Engineer: The target is a NIPSNAP protein from Bacillaceae: MSQPVQVFMEYKIKEDKVGHYEEAMPAILRKLEEYEASQIHWYGAADQQRLYVEMYTVPTMAHYHEIKNLRREATNPFFGKLAHYIDGGLEKLHCWAFIQRL

The starting binder is a nanobody: QVQLVETGGGLVQPGGSLRLSCTASGFTSGSPFMYWVRQAPGKGLEWLSEINLRKGTTSYADSVKGRFTISRDNAKNTLYLQMNSLQPDDTAVYFCAKLGPSPDDPDQWFWYWGQGTQVTVSS

Predicted structure:
Amino acid sequence: MSQPVQVFMEYKIKEDKVGHYEEAMPAILRKLEEYEASQIHWYGAADQQRLYVEMYTVPTMAHYHEIKNLRREATNPFFGKLAHYIDGGLEKLHCWAFIQRL
Amino acid sequence: QVQLVETGGGLVQPGGSLRLSCTASGFTSGSPFMYWVRQAPGKGLEWLSEINLRKGTTSYADSVKGRFTISRDNAKNTLYLQMNSLQPDDTAVYFCAKLGPSPDDPDQWFWYWGQGTQVTVSS
């Protein structure tokens, strides 16, 4: 039995693409649910311009790897548009997976 | 041995239909997702459809929505793509794809592809 995985994704958005990015994100967040993500939260940093964080839970590490690889695939029809918005491209979409300790 | 094998390609007239099959073997662990992807002559990869094999949910790229249907037969470990209303711009090599861990390093994950099956739509 695998433990749930807490996923954290962090990236900066190009200065001239913030409007396009924020318009696209609600559909992307809904798409994550199809990969069994739940408890999805999307934040802009309070003290750093154009820094964004996504947090959500997935059932297994395999689910994390799936989302991570799809999010970094520029040809993906749902997630790939972010390649045009992320400062430094999809290589700067930083991903972490955590297991709750307590 | 991880292996994906596509079959069912061929020549079909515009407006016709074709069903592709993909058999997967050798996956001992991994996520429940599988995909159909195509590559037209001189173009990049186009991700067409996906299925969650655990839940049975599916999704499609806008270019094929309404015309293509992804499905599975878990008893035969086979993935299908039913393609209807085919047009010349559907001409491509079609691949099934699956993400899985490396046999040498379970912390490294790779896309596994079949050899592809050619679909040609012409008069």

How does it sit?

Analyst: Every structure and binding effect here is computed, not measured. Numbering is sequential along each chain, with no antibody scheme. CDR1 and CDR3 lie against a target helix carrying A62, H63, H65, E66, N69 and L70. CDR2 meets target K31, E34, Y35 and E36, while framework W47 rests on target loop residues E73, T75 and P77.

Engineer: Binder E50 forms a salt bridge with target K31, hydrogen-bonds to target Y35 and lies near target E34. Would E50Q tighten or loosen the grip?

Analyst: Neither, by prediction, so the starting design remains the parent. Q50 keeps the tyrosine contacts without the salt bridge, and binder S59 gains a hydrogen bond to target E34. Lost attraction may balance relief from the neighboring negative charge.

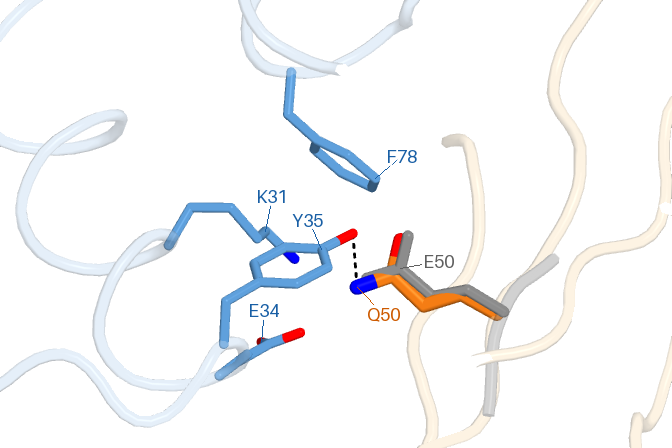
E50Q beside target K31, E34, Y35 and F78, with the old side chain gray, the new orange and target residues blue. These views use one predicted model apiece and draw its polar contacts as dashes; the discussion ignores those that don't recur across predictions.

Engineer: Binder L99 lies against target H65, E66 and N69. Is L99R expected to increase affinity?

Analyst: No, a large decrease is expected, and no reliable pose emerges. Arginine may be too long to fit, despite the acid nearby.

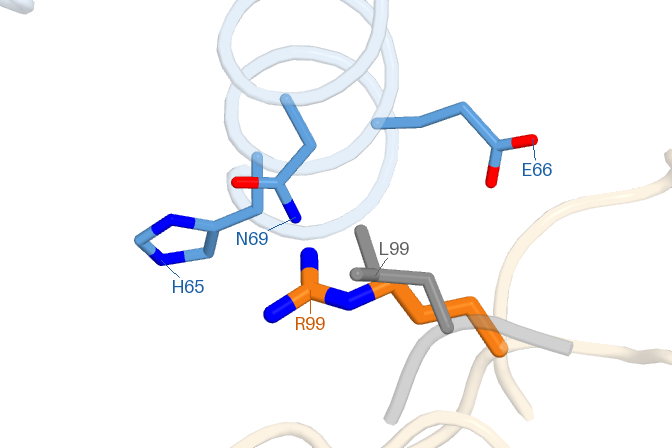
L99R with target H65, E66 and N69.

Engineer: How does L99V/F110Q look? It replaces the same leucine, plus binder F110, which has no stable target contact.

Analyst: Promising: predicted binding improves greatly, and this becomes the parent. V99 keeps target E66 and N69, Q110 grazes N69, and binder L45 now meets target T75. A compact nonpolar residue at 99 may seat better, though either replacement could be responsible.

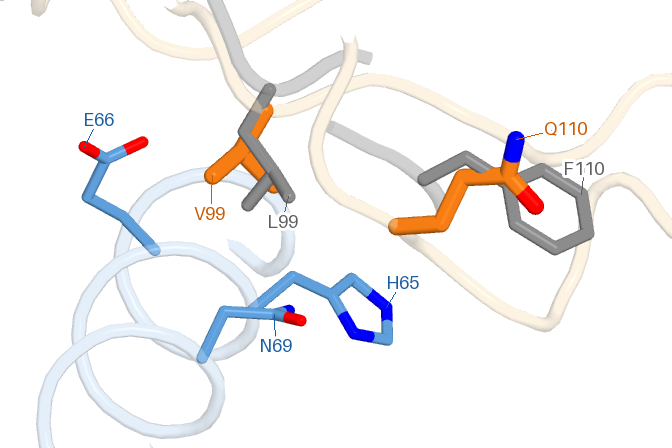
L99V/F110Q with target H65, E66 and N69.

Engineer: Binder R54 pairs with target E36, while binder W109 covers target A62 and hydrogen-bonds to H65. Does binding go down after R54V/W109L?

Analyst: Yes, predicted binding falls sharply. The pose is uncertain, but losing a salt bridge and a broad ring could each contribute.

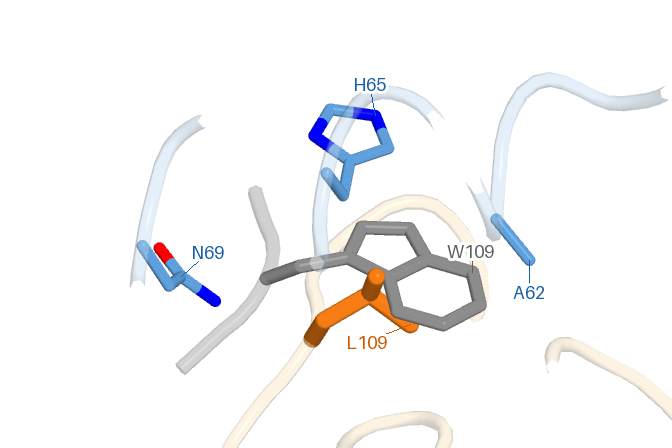
W109L with target A62, H65 and N69.

Engineer: Binder F33 nestles against target Y35, H63 and E66. Is F33L a gain or a loss?

Analyst: Seemingly a large loss in computed binding, with no dependable pose. Leucine may give up the ring's flat packing while offering no polar bond in return.

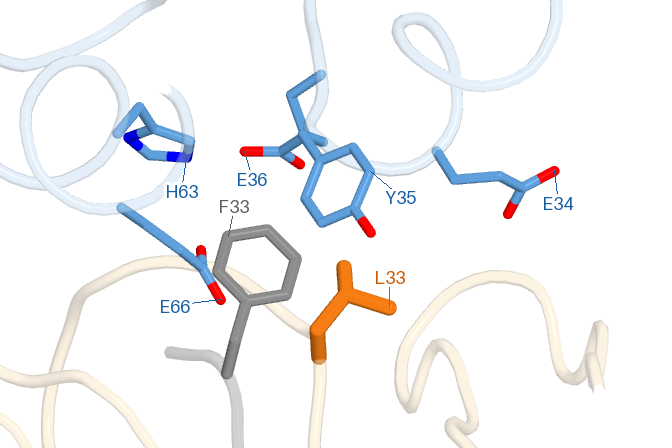
F33L with target E34, Y35, E36, H63 and E66.

Engineer: Binder E50 pairs with target K31, and binder K55 leans on target E36. Is E50D/K55S likely to strengthen binding?

Analyst: No, it is predicted to weaken it. D50 keeps target Y35 but loses the salt bridge, and S55 makes no lasting contact. Unlike glutamine, aspartate retains the repulsion from target E34, which may add to the cost of losing the lysine.

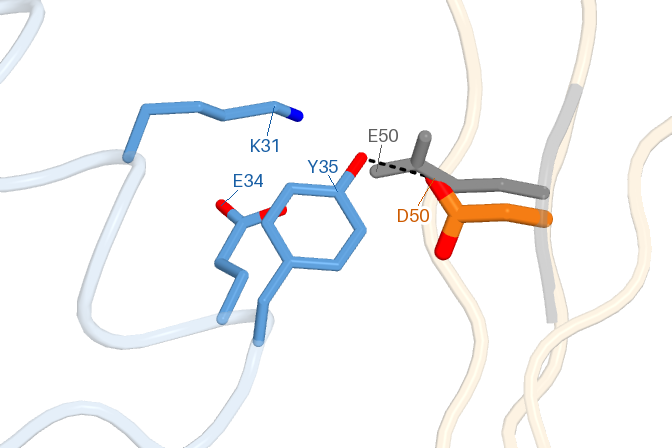
E50D with target K31, E34 and Y35.

Engineer: Binder Y35 hydrogen-bonds to target E66 and touches L70. Would Y35R/E50S, which also removes the partner of target K31, tighten or loosen the grip?

Analyst: Loosen it greatly, by prediction. The mutant cannot be placed confidently; disrupting contacts to both helical patches may be too much.

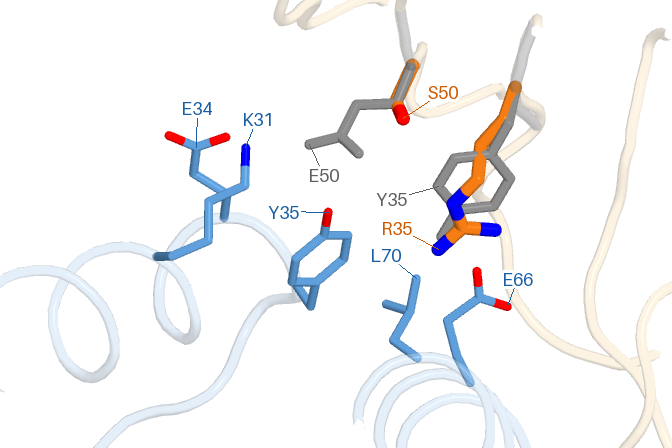
Y35R/E50S laid onto the parent's pose, with target K31, E34, Y35, E66 and L70.

Engineer: Binder S59 hydrogen-bonds to target K31, and binder W111 covers target N69 and L70. Is S59R/W111S expected to raise affinity?

Analyst: No, a steep drop is expected. No trustworthy pose shows why, but arginine might repel the target lysine, and serine offers little packing surface.

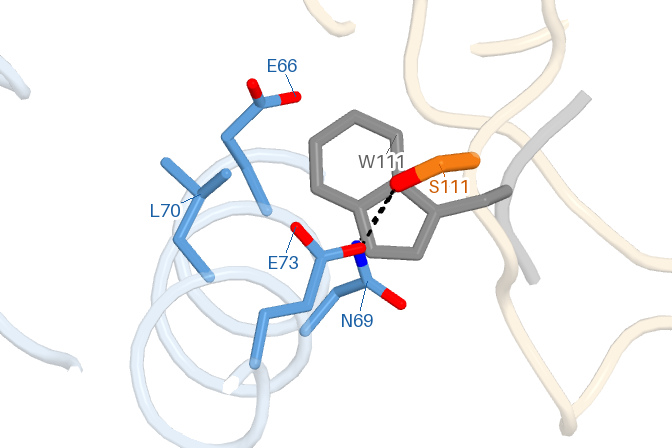
W111S with target E66, N69, L70 and E73.

Engineer: How does Q110T/W111Y look? It puts a smaller ring in that tryptophan's place and changes the binder glutamine that grazes target N69.

Analyst: Poor; modelled binding deteriorates badly. T110 still brushes target N69, and Y111 keeps N69 but loses L70. Binder L45 also leaves target T75. Tyrosine may be too small to span both helix residues.

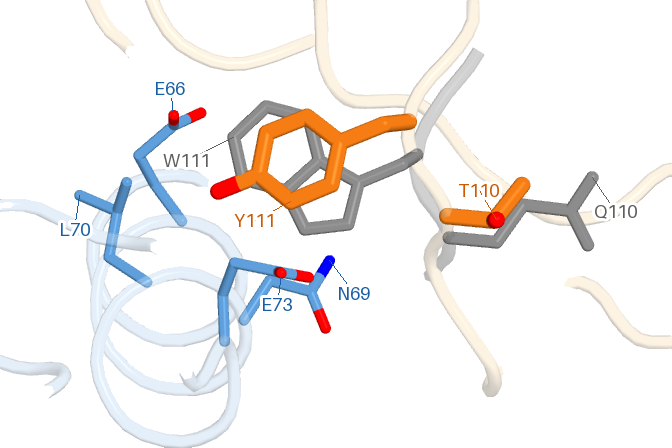
Q110T/W111Y with target E66, N69, L70 and E73.

Engineer: Binder S59 bonds to target K31, and binder W109 to target H65. Does binding fall with S59N/W109A?

Analyst: Yes, by a wide margin in the prediction. Both hydrogen bonds disappear, though A109 still touches target A62 and H65. Binder N59 meets target F78, and binder F33 and T57 reach target E34, while binder S31, F33 and L45 lose target A62, H63 and T75, respectively. This suggests the nanobody shifts, perhaps for want of the tryptophan.

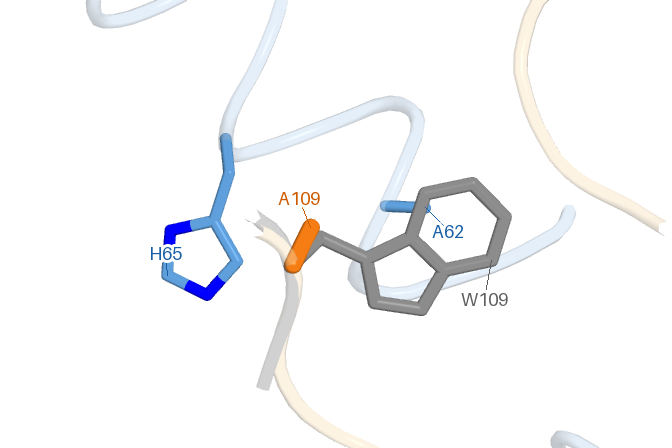
W109A, with the parent laid onto the new pose, beside target A62 and H65.

Engineer: Binder N52 hydrogen-bonds to target E36, and binder V99 sits against target E66 and N69. Is N52S/V99S a gain or a loss?

Analyst: A predicted loss. Both serines only skim those partners. Binder P32 gains target A62 and H63, but binder S31 loses its packing and W109 its hydrogen bond to target H65. Serine may be too small at either site.

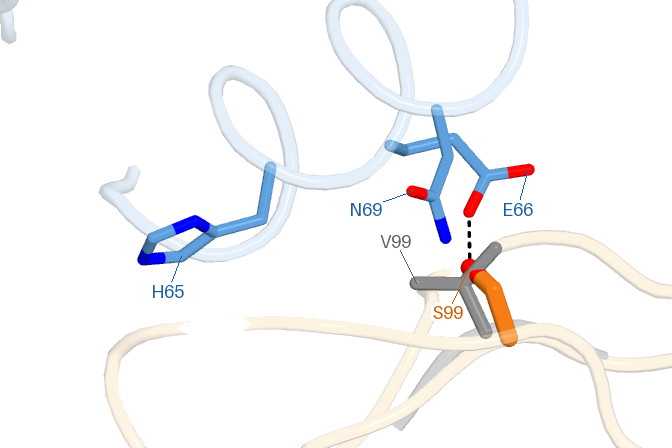
V99S with target H65, E66 and N69.

Engineer: The binder's F33 and Y35 rings both flank target E66. Is F33I/Y35V likely to strengthen binding?

Analyst: No, much weaker binding is predicted, without a settled pose. Neither new side chain can hydrogen-bond, which may leave that glutamate poorly satisfied.

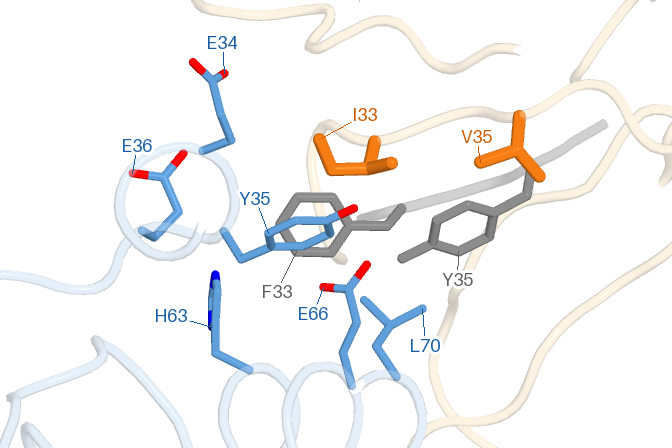
F33I/Y35V with target E34, Y35, E36, H63, E66 and L70.

Engineer: Binder S31 touches target A62 and hydrogen-bonds to E66; binder W111 spans target N69 and L70. Would S31H/W111L tighten or loosen the grip?

Analyst: Loosen it severely, as modelled. Placement is unclear, but histidine may crowd the helix, and this mutant again shrinks position 111.

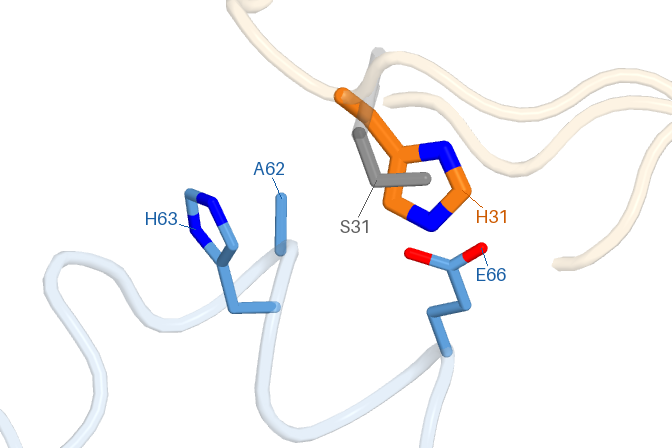
S31H with target A62, H63 and E66.

Engineer: Is F33R/Y35F, replacing both binder rings around target E66, expected to increase affinity?

Analyst: No, a large decrease is expected. R33 forms a salt bridge with target E66 and bonds to the E34 backbone, and binder K55 pairs with target E36. However, F35 keeps only target L70, binder E50 and S59 release target K31, and binder S31 leaves target A62. New salt bridges apparently cannot repay those losses.

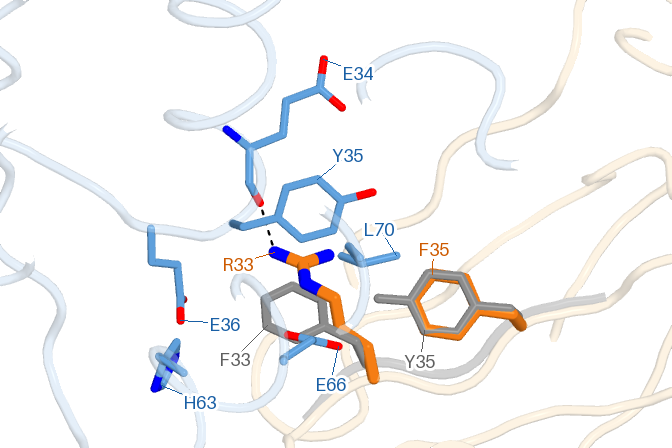
F33R/Y35F with target E34, Y35, E36, H63, E66 and L70.

Engineer: Binder W109 covers target A62 and H65, and binder Q110 brushes target N69. How does W109S/Q110Y look?

Analyst: Poor; computed binding is far weaker, and the pose is unresolved. A ring at 110 seemingly cannot stand in for one at 109.

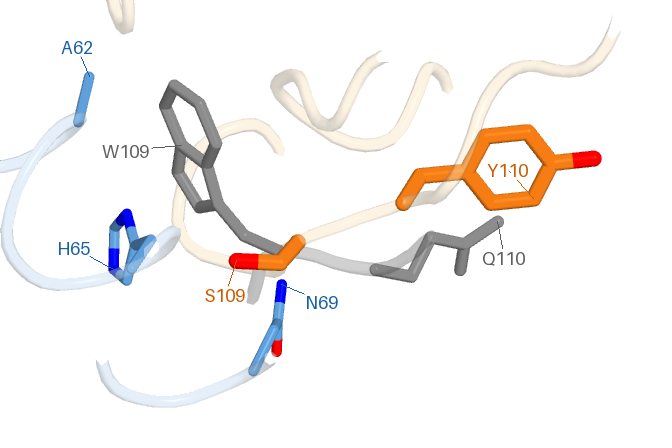
W109S/Q110Y with target A62, H65 and N69.

Engineer: K55T/W109S replaces that tryptophan and the binder lysine against target E36. Does binding go down?

Analyst: Yes, predicted binding drops steeply. T55 has no persistent contact, while S109 touches target H65 and hydrogen-bonds to H65 and N69. Those bonds probably cannot make up for the lost packing.

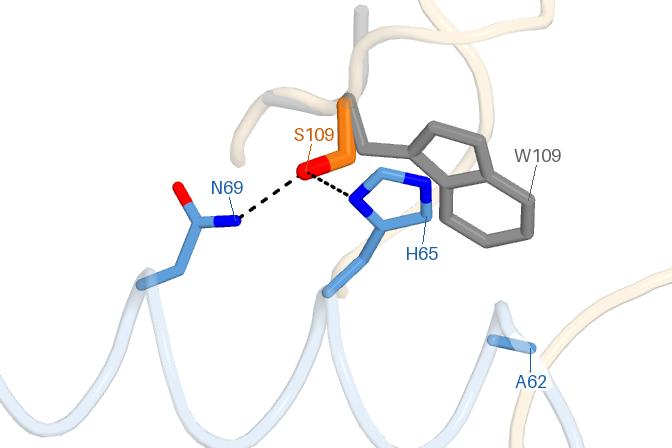
W109S with target A62, H65 and N69.

Engineer: Binder Q108 makes no consistent target contact. Is Q108D a gain or a loss?

Analyst: A predicted gain, so it joins L99V/F110Q in the parent. D108 has no stable contact either, but the backbone of binder W109 gains a hydrogen bond to target N69. The effect may be indirect, through the shape of CDR3.

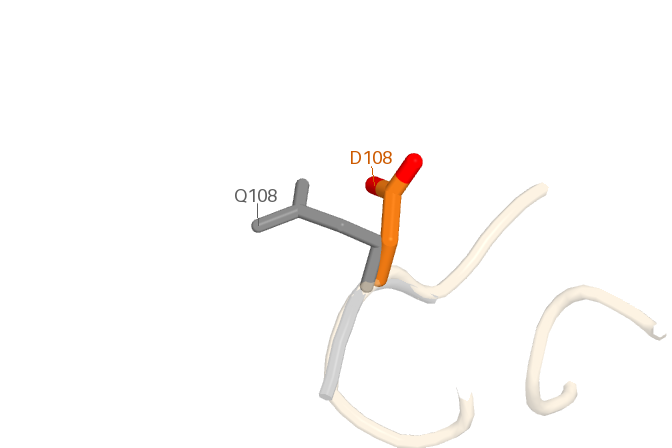
Q108D, with no target residue close enough to draw.

Engineer: Binder S31 contacts target A62 and E66, and binder F33 contacts target Y35, H63 and E66. Is S31G/F33N likely to strengthen binding?

Analyst: Yes, by prediction, and both replacements are carried forward. N33 hydrogen-bonds to target E66 through backbone and side chain. G31 only grazes the helix, binder P32 settles against target E66, and binder K55 turns its contact with target E36 into a salt bridge. Asparagine may supply the polar bonding that leucine lacks, with glycine making room, but their contributions are not separated.

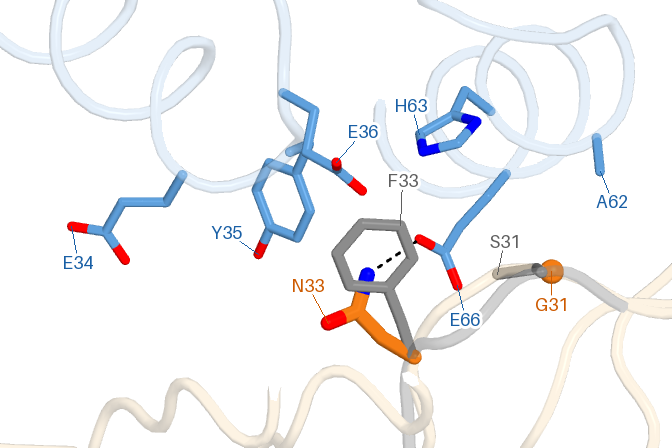
S31G/F33N with target E34, Y35, E36, A62, H63 and E66.

Engineer: Binder R54 also has a salt bridge to target E36. Would R54N tighten or loosen the grip?

Analyst: Neither, as computed, so the parent stays. N54 loses steady contact, and binder E50 loses its bridge to target K31. Binder N52 and K55 may suffice to hold target E36.

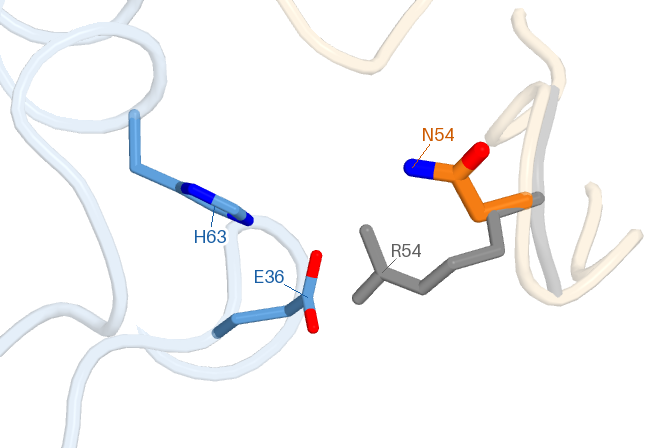
R54N with target E36 and H63.

Engineer: Which design is best overall?

Analyst: S31G/F33N/L99V/Q108D/F110Q, with a confident modelled interface and far better predicted binding than the start: QVQLVETGGGLVQPGGSLRLSCTASGFTSGGPNMYWVRQAPGKGLEWLSEINLRKGTTSYADSVKGRFTISRDNAKNTLYLQMNSLQPDDTAVYFCAKVGPSPDDPDDWQWYWGQGTQVTVSS

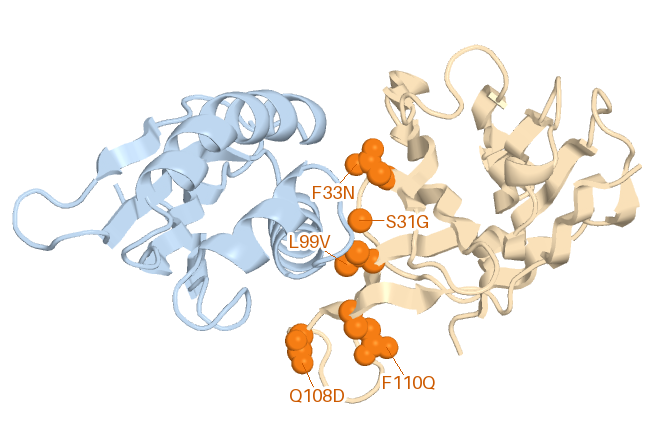
The final complex, with the target pale blue, the binder pale orange and side chains that differ from the start as orange spheres.

Engineer: What does this target want from a binder?

Analyst: The predictions favor hydrogen-bond donors around target E66, supplied by binder N33 and Y35, with glycine at 31 and a compact nonpolar residue at 99. They favor broad rings along the same helix: binder W109 over target A62 and H65, and binder W111 over target N69 and L70. Every mutant lacking either tryptophan fares far worse, though each carries a second replacement. Aspartate at binder 108 seems to help indirectly.

At the edges, binder N52, R54 and K55 offer polar or positive groups to target E36, and binder E50 bonds to target Y35, although the charges at 50 and 54 each appear dispensable. Framework L45 and W47 cover the loop around target T75, but no replacement tests them.

The predictions disfavor arginine at binder 99, aliphatic residues at 33, losing the tyrosine at 35, and shrinking either CDR3 tryptophan, even when new polar contacts appear in exchange.